The starting design is a 77-residue helical minibinder, and its target is a DUF2442 domain-containing protein from Selenomonadaceae.

Target sequence: MRIHPIAVKPLSNYILSVTFSNGEHRHFDVKPYLDIPFFTPLKNMEEFKQVFVNDFTVEWKNGRDIAPHELYDGSVSAPTSV

Starting design: GPELSLDELLRRYREIADPIERLFEEVDDEYALRQVATFREALASVRTFADLERVVADTGERVMAAAAEIEIRRARQ

This is the structural model for those sequences.
């Protein structure tokens, strides 16, 4: 199975904190995608926060999801907290 | 211009799906390819304009959004 998310947490400013199956912790910035009509409802922060992991990717309670390949490839390594 | 028939709209949606499928093959995204297959199967079952509206809202917009996600990422890189 390709790399996939195992945990997600919504952060401020439309950032997702994602833990992947390979152990990586990455941030995905949703802002560039909010102008796509499919994603426009996520501009509402209460909707944005209702995100969870499904078997393949992250999904919102309102039924939006991100293509699995884009979630990983469009994300960046999260800063390491020490 | 004149209103498009159901058959013409179906042909146009099938034609739109072709370059999207090629894009998903390039990124080797099996989940996205399954979504395109679902969209094509749903289009094949459309018998009314109401069916088409449902298929587009349920699967078509998701497929088109996934393609737009890839294009946005590539434009940033």
């Amino acid at each position: 199975m390709r790399i996939h998310p195992i945990a997600v947490k919504p952060l401020s400013n439309y950032i997702l904190s994602v833990t992947f199956s390979n152990g990586e912790h990455r941030h995905f910035d949703v802002k560039p995608y909010l102008d796509i009509p499919f994603f426009t409802p996520l501009k509402n922060m209460e909707e944005f926060k209702q995100v969870f992991v499904n078997d393949f990717t992250v999904e919102w309670k309102n039924g939006r999801d991100i293509a699995p390949h884009e979630l990983y490839d469009g994300s960046v390594s999260a800063p390491t907290s020490v | 211009g004149p209103e498009l028939s159901l058959d013409e709209l179906l042909r146009r949606y099938r034609e739109i799906a072709d370059p999207i499928e090629r894009l998903f093959e390039e990124v080797d995204d099996e989940y996205a390819l399954r979504q395109v297959a679902t969209f094509r199967e749903a289009l094949a079952s459309v018998r009314t304009f109401a069916d088409l509206e449902r298929v587009v809202a349920d699967t078509g917009e998701r497929v088109m959004a996934a393609a737009a996600e890839i294009e946005i990422r590539r434009a940033r890189q």

Every structure here is a computed model of the two proteins together, and every binding outcome is a prediction, not a measurement.

The binder lays its third helix across the target. Along it, R62, A65, A68 and I72 meet a hydrophobic patch that includes the target's Y33, I36 and F38, while E69, I70 and R73 reach the target's acidic E70. From the second helix, Y31 rests against the target's F56 and P68, and nearby V27 and D29 sit against the target's H69. Each round makes one or more swaps in the best design so far, the incumbent.

Round 1 is Y31M/R62H. Besides its ring contacts, Y31 hydrogen bonds to the target's D65, while R62 forms a salt bridge with that same aspartate and leans on the target's F38. After Y31M/R62H, the predicted affinity is far lower. The variant has no reliable modelled placement. Losing both partners of D65 is a plausible cause, though the two swaps cannot be judged separately.

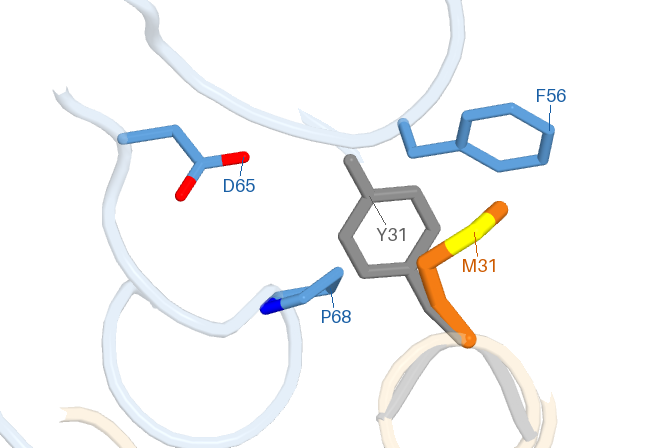
Y31M overlaid on the incumbent's pose, with the old side chain in gray, the new one in orange and the target's F56, D65 and P68 in blue. Only one of the repeated predictions is pictured each time, with dashes for its possible hydrogen bonds; the discussion ignores those that don't recur across predictions.

Round 2 tries E61K/R73E on the third helix. E61 only grazes the target's F38, whereas R73 lies against the target's E70 and D73, forming a salt bridge with E70. So here's the deal with this variant: it is predicted to bind far worse. No dependable pose emerges, but a glutamate at position 73 would probably be repelled by its acidic neighbours on the target.

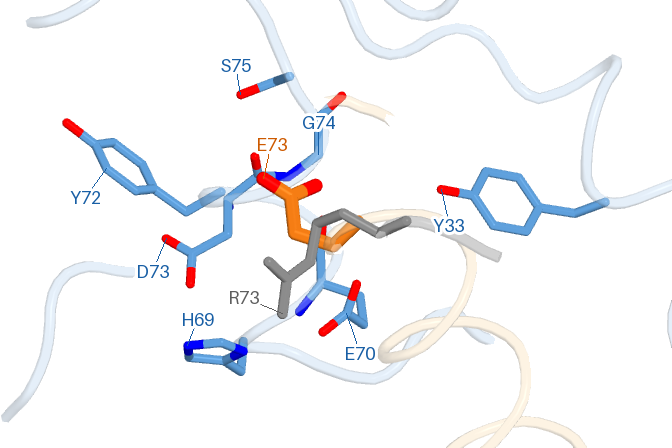
R73E overlaid on the incumbent's pose, near the target's H69, E70 and D73.

Round 3 makes the single swap A68Q, where the alanine touches the target's I36. Predicted binding, given A68Q, stays about level. Glutamine keeps the I36 contact, which suggests there is room for a longer side chain. New hydrogen bonds link the binder's D28 backbone to the target's R2 and the binder's R73 to the target's H69, with no evident benefit. The incumbent stays.

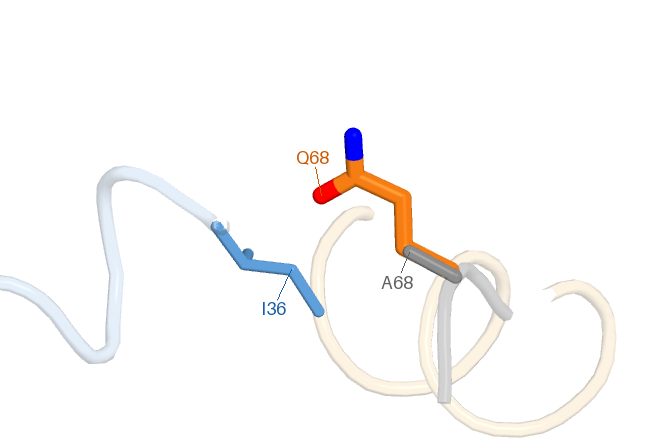
A68Q beside the target's I36.

Round 4 pairs V27I with E61A. V27, on the first helix, contacts the target's H69, and E61 skims the target's F38. After V27I/E61A, the binder is expected to hold on about as tightly as the incumbent does. Both new residues touch what the old ones did, and the D28 backbone again bonds to the target's R2. The extra carbon and the lost charge seem to matter little, and neither swap is kept.

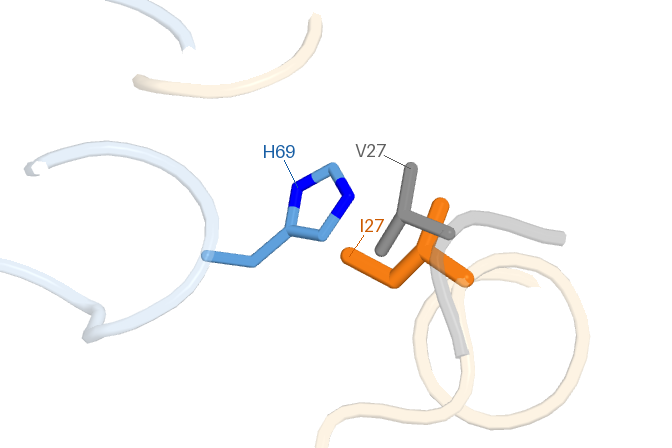
V27I next to the target's H69.

Round 5 is A65G/R76L, both on the third helix. A65 sits against the target's F38, and R76 hardly reaches the target's P32 and Y33. Against the incumbent, the predicted advantage in binding goes to the variant. L76 now rests on P32, G65 lightly brushes the target's I36, F38 and F39, and the D28 backbone bond to the target's R2 appears. Leucine may suit the nonpolar proline ring better than arginine does, and glycine may ease the fit against the hydrophobic patch. Either could be responsible, and both carry forward.

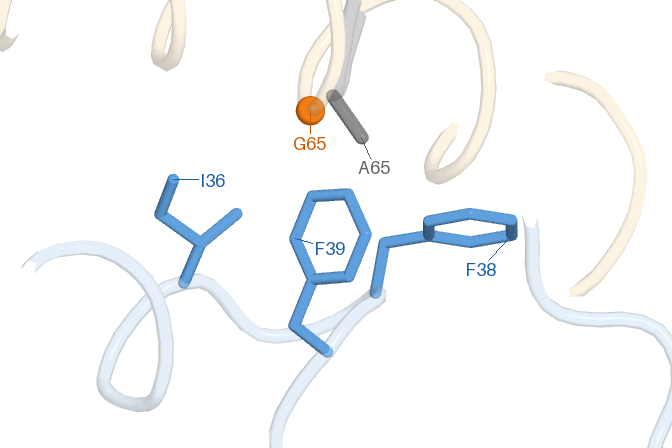
A65G facing the target's I36, F38 and F39.

Round 6 applies D29N/R62K to this new incumbent. D29, in a loop, touches the target's H69 and hydrogen bonds to its backbone. R62 engages the target's F38 and D65 and now also the backbone of G63. In the modelled complex, D29N/R62K is a strongly affinity-reducing change. The binder finds no convincing position. Both swaps are chemically modest, but asparagine drops a charge and lysine lacks the branched head that lets arginine reach several partners, so either might undo a precise arrangement.

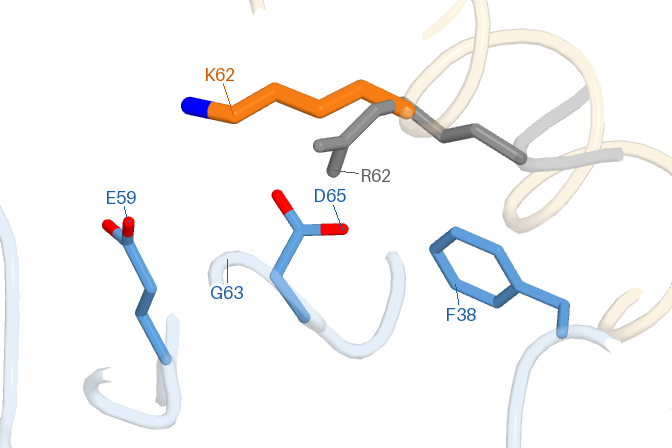
R62K among the target's F38, E59, G63 and D65.

Round 7 tests Y31M/G65I. Y31 is nestled among the target's F56, T57, D65 and P68, and G65 lies just off the hydrophobic patch. After these swaps, the computed affinity is much lower, and the pose is too uncertain to read. Methionine supplies neither tyrosine's ring nor its hydroxyl, and a branched isoleucine could wedge the third helix away from the target.

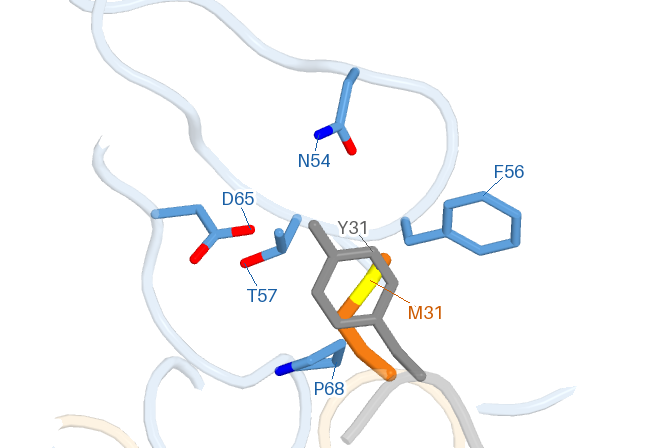
Y31M overlaid on the incumbent's pose, with the target's F56, T57, D65 and P68.

Round 8 turns to A17L, at a first-helix position with no consistent target contact. With A17L, predicted binding drops. The leucine makes no steady contact either, but the binder's Y31 loses its packing against the target's D65. The added bulk may shift the binder's own helices, although the contacts alone do not establish why.

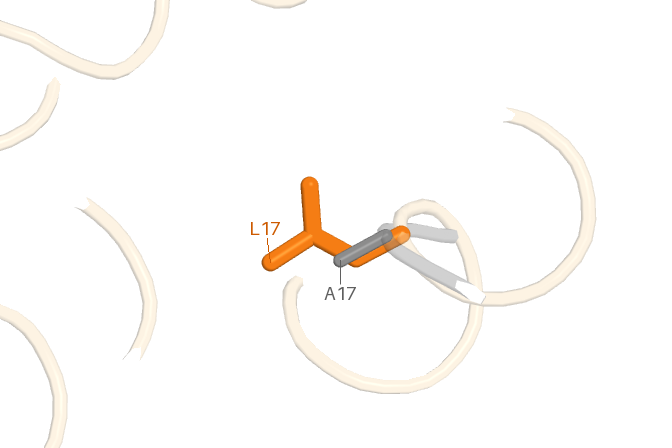
A17L, with no target residue close enough to draw.

Round 9 combines D28W with R73N. The loop residue D28 bonds through its backbone to the target's R2. R73 lies along the target's E70, D73 and G74 and keeps its salt bridge. After D28W/R73N, the binder is predicted to hold on far more loosely than the incumbent. There is no trustworthy pose to inspect. A bulky tryptophan might disturb the loop and removes an acid near R2, but this round cannot divide the blame.

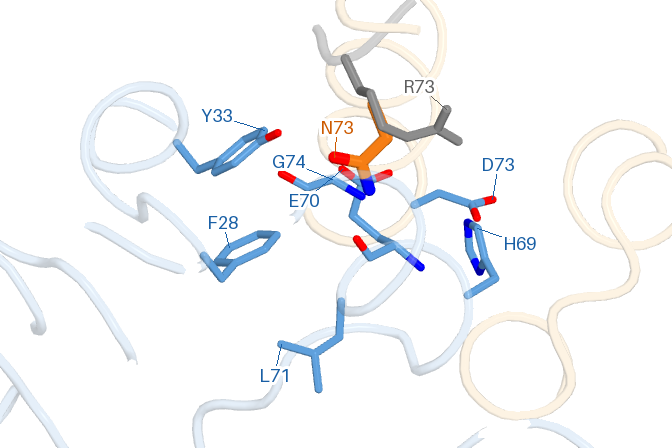
R73N overlaid on the incumbent's pose, near the target's E70, D73 and G74.

Round 10 takes R73E alone, reversing the charge that pairs with the target's E70. Here's the deal with R73E: the model has it binding far worse. With no settled pose, the likeliest explanation is repulsion from the target's E70 and D73. This swap could by itself account for round 2.

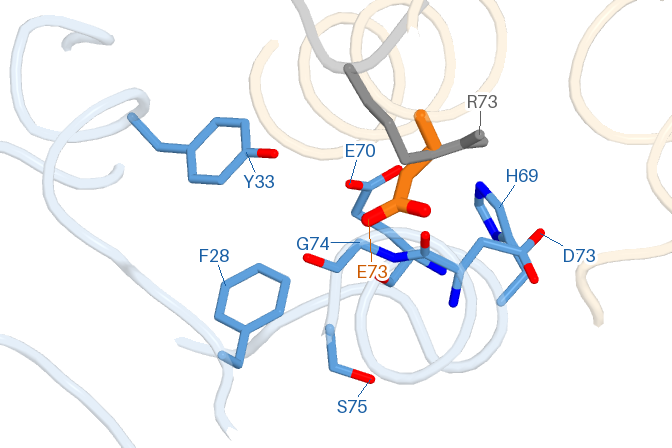
R73E overlaid on the incumbent's pose, with the target's Y33, E70, D73 and G74.

Round 11 is R73K/Q77S. R73 faces the same acidic pair, and the binder's terminal Q77 hydrogen bonds to the backbone of the target's D73. Given R73K/Q77S, predicted binding falls steeply, and no clear placement survives. Lysine preserves the positive charge, so that alone does not protect this variant. Altered hydrogen-bond geometry at 73, the shorter reach of serine at 77, or both may be at fault.

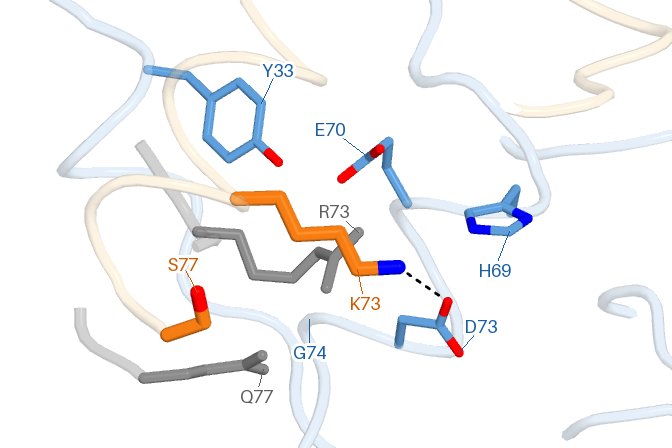
R73K/Q77S near the target's H69, E70, D73 and G74.

Round 12 brings A68Q/E69A. A68 touches the target's I36, and E69 lies against the target's Y33, F39 and E70. After A68Q/E69A, the binder is expected to grip far more tightly than the incumbent does. Q68 retains I36, and A69 contacts Y33 and E70. Elsewhere, the V27 backbone gains a hydrogen bond to the target's H69, and Y31 picks up the target's A67.

Because A68Q alone is neutral in round 3, albeit on an earlier design, E69A probably drives the gain. The old glutamate puts a negative charge beside the target's E70 and against aromatic rings, and alanine would relieve both the repulsion and the cost of shielding a charge from water. Both swaps join the incumbent.

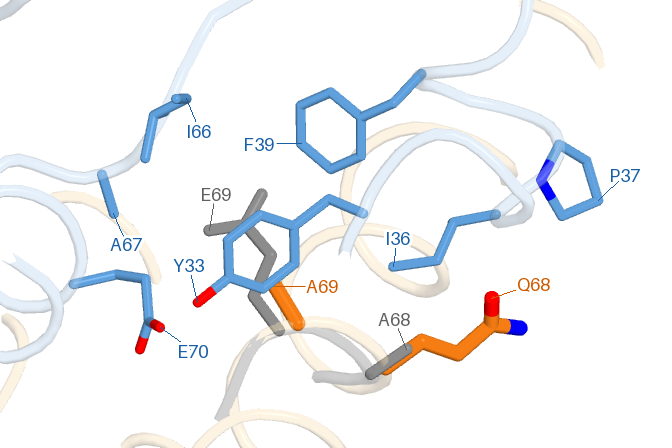
A68Q/E69A with the target's Y33, I36, F39 and E70.

Round 13 tries R73N by itself. The arginine still touches the target's D73 and forms its salt bridge with E70. R73N versus the incumbent on predicted binding: advantage to the variant. Asparagine hydrogen bonds to both acids and rests on E70, although the V27 backbone bond is lost. A short, neutral donor apparently serves better here than the salt bridge, and the swap is kept. Round 9 may therefore reflect D28W, or the different background, in which arginine could have been offsetting the binder's E69.

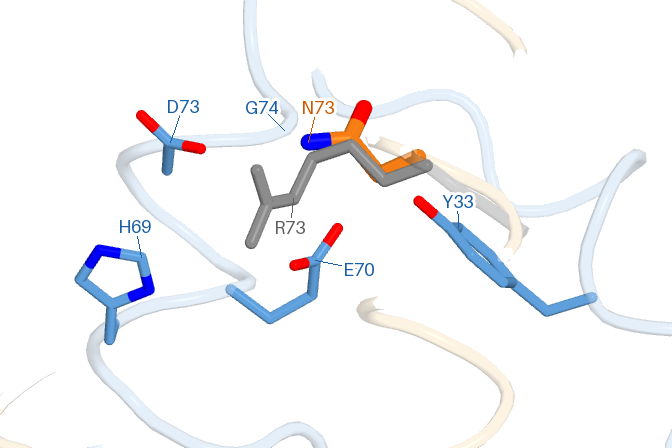
R73N beside the target's H69, E70 and D73.

Round 14 makes Y31N/A32K on the second helix. Y31 holds its place among the target's F56, T57, D65 and P68, while A32 just brushes the target's A67. For the modelled complex, this change reduces affinity sharply. The binder cannot be placed with confidence. Asparagine is probably too short to stand in for tyrosine, though the long, charged lysine may contribute.

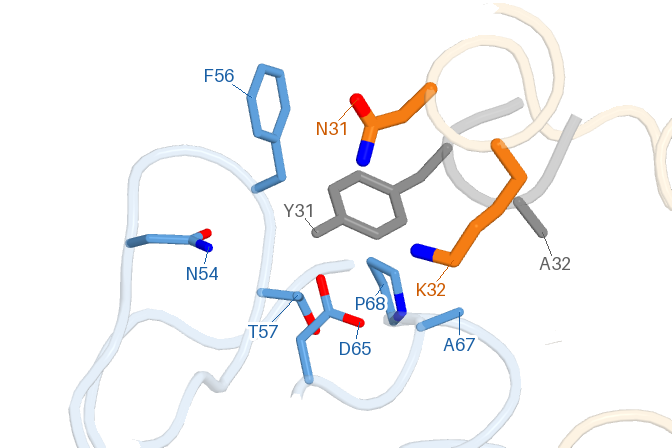
Y31N/A32K near the target's F56, D65, A67 and P68.

Round 15 is V27A/A69L. V27 sits on the target's H69, and A69 on the target's Y33. After V27A/A69L, the predicted affinity is lower. A27 scarcely reaches the target, while L69 spreads across the target's Y33, F39, I66 and E70. The binder's Q35 and N73 gain hydrogen bonds to the target's D65 and Y33, respectively. However, N73 loses its bond to the target's D73, and D29 loses its bond to H69 and ends up near the like-charged E70. Trimming one side chain and enlarging the other may tilt the binder, so the extra packing comes at a price.

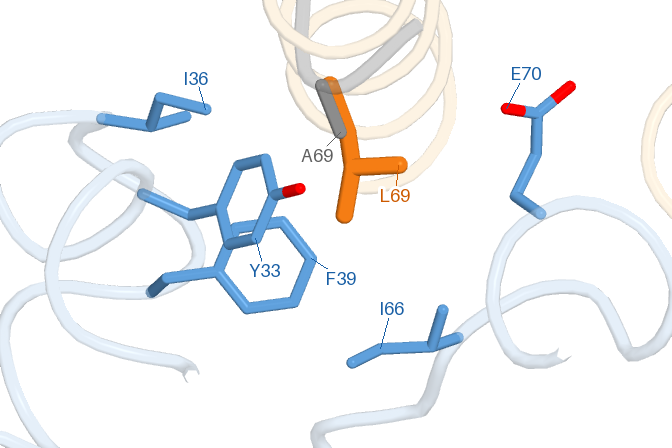
A69L among the target's Y33, I36, F39, I66 and E70.

Round 16 tests A69S/L76F, replacing residues that rest on the target's Y33 and P32, respectively. The deal with this pair is that it is predicted to bind much worse. No firm pose is available to explain it. Serine's hydroxyl may be poorly satisfied beside the aromatic patch, or phenylalanine may fit P32 less well than leucine.

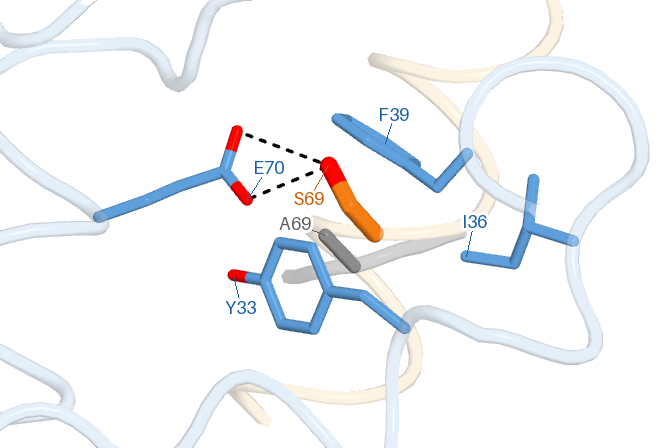
A69S facing the target's Y33, I36, F39 and E70.

Round 17 tries Y31E/G65H. Y31 offers its ring to the target's F56 and P68 and its hydroxyl to D65, while G65 skims the target's I36, F38 and F39. Given these swaps, computed binding plunges, leaving the pose unresolved. Glutamate would put an acid beside the target's D65, and histidine could crowd the hydrophobic patch.

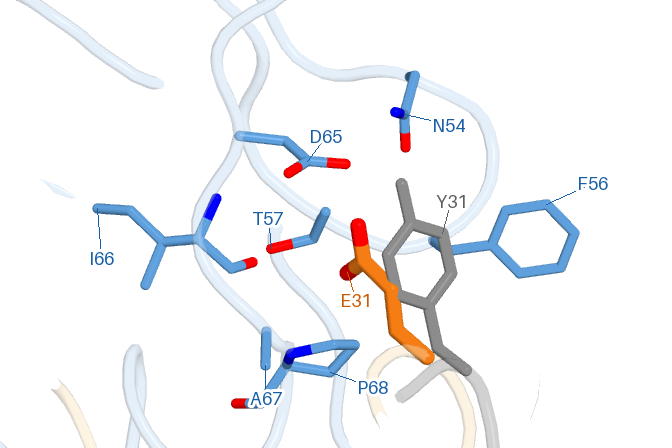
Y31E overlaid on the incumbent's pose, with the target's F56, T57, D65 and P68.

Round 18 is D29V/A32E. D29 touches the target's H69 and bonds to its backbone, and A32 grazes the target's A67. In the complex, D29V/A32E is predicted to be a heavily affinity-reducing change. V29 still touches H69 but loses the hydrogen bond. E32 contacts A67 and bonds to H69, yet brings its charge close to the target's E70. The binder's V27 and I72 lose their contacts with the target's H69 and Y33, respectively, though N73 gains a bond to Y33. The lost loop bond and new repulsion probably outweigh the gains.

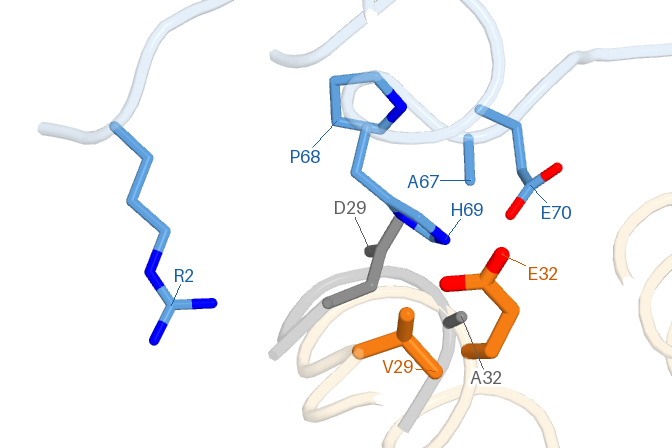
D29V/A32E near the target's R2, A67, H69 and E70.

The best design overall is the incumbent from round 13. It carries A65G/A68Q/E69A/R73N/R76L and is predicted to bind far better than the start, with a confidently modelled interface.

Final design: GPELSLDELLRRYREIADPIERLFEEVDDEYALRQVATFREALASVRTFADLERVVADTGERVMGAAQAIEINRALQ

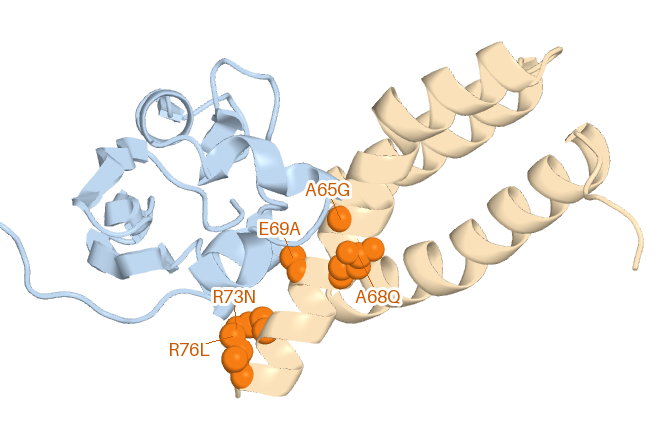
The whole final complex, with the target in pale blue, the binder in pale orange and the side chains that differ from the start as orange spheres.

The predictions favor a binder that serves the target's D65 with both a tyrosine at 31 and an arginine at 62, the first also resting on the target's F56 and P68 and the second on F38. Beside the loop, valine or isoleucine at 27 covers the target's H69, and within it, aspartate at 29 bonds to the H69 backbone while aspartate at 28 forms a salt bridge with the target's R2. Every variant that replaces 28, 29, 31 or 62 fares far worse, though each carries two swaps, so their individual importance is inferred.

Along the third helix, the predictions favor small residues facing the hydrophobic patch, with glycine at 65 and alanine at 69, followed by isoleucine at 72 against the target's Y33 and I36 and leucine at 76 against its P32. Position 68 accepts alanine or glutamine. With alanine at 69, position 73 does better as asparagine than as arginine, donating hydrogen bonds to the target's E70 and D73. The models argue against enlarging 17 to leucine and, less certainly, against bulk at 65 or 69. Above all, they disfavor negative charge near the target's E70, most clearly at binder positions 69 and 73 and possibly at 32.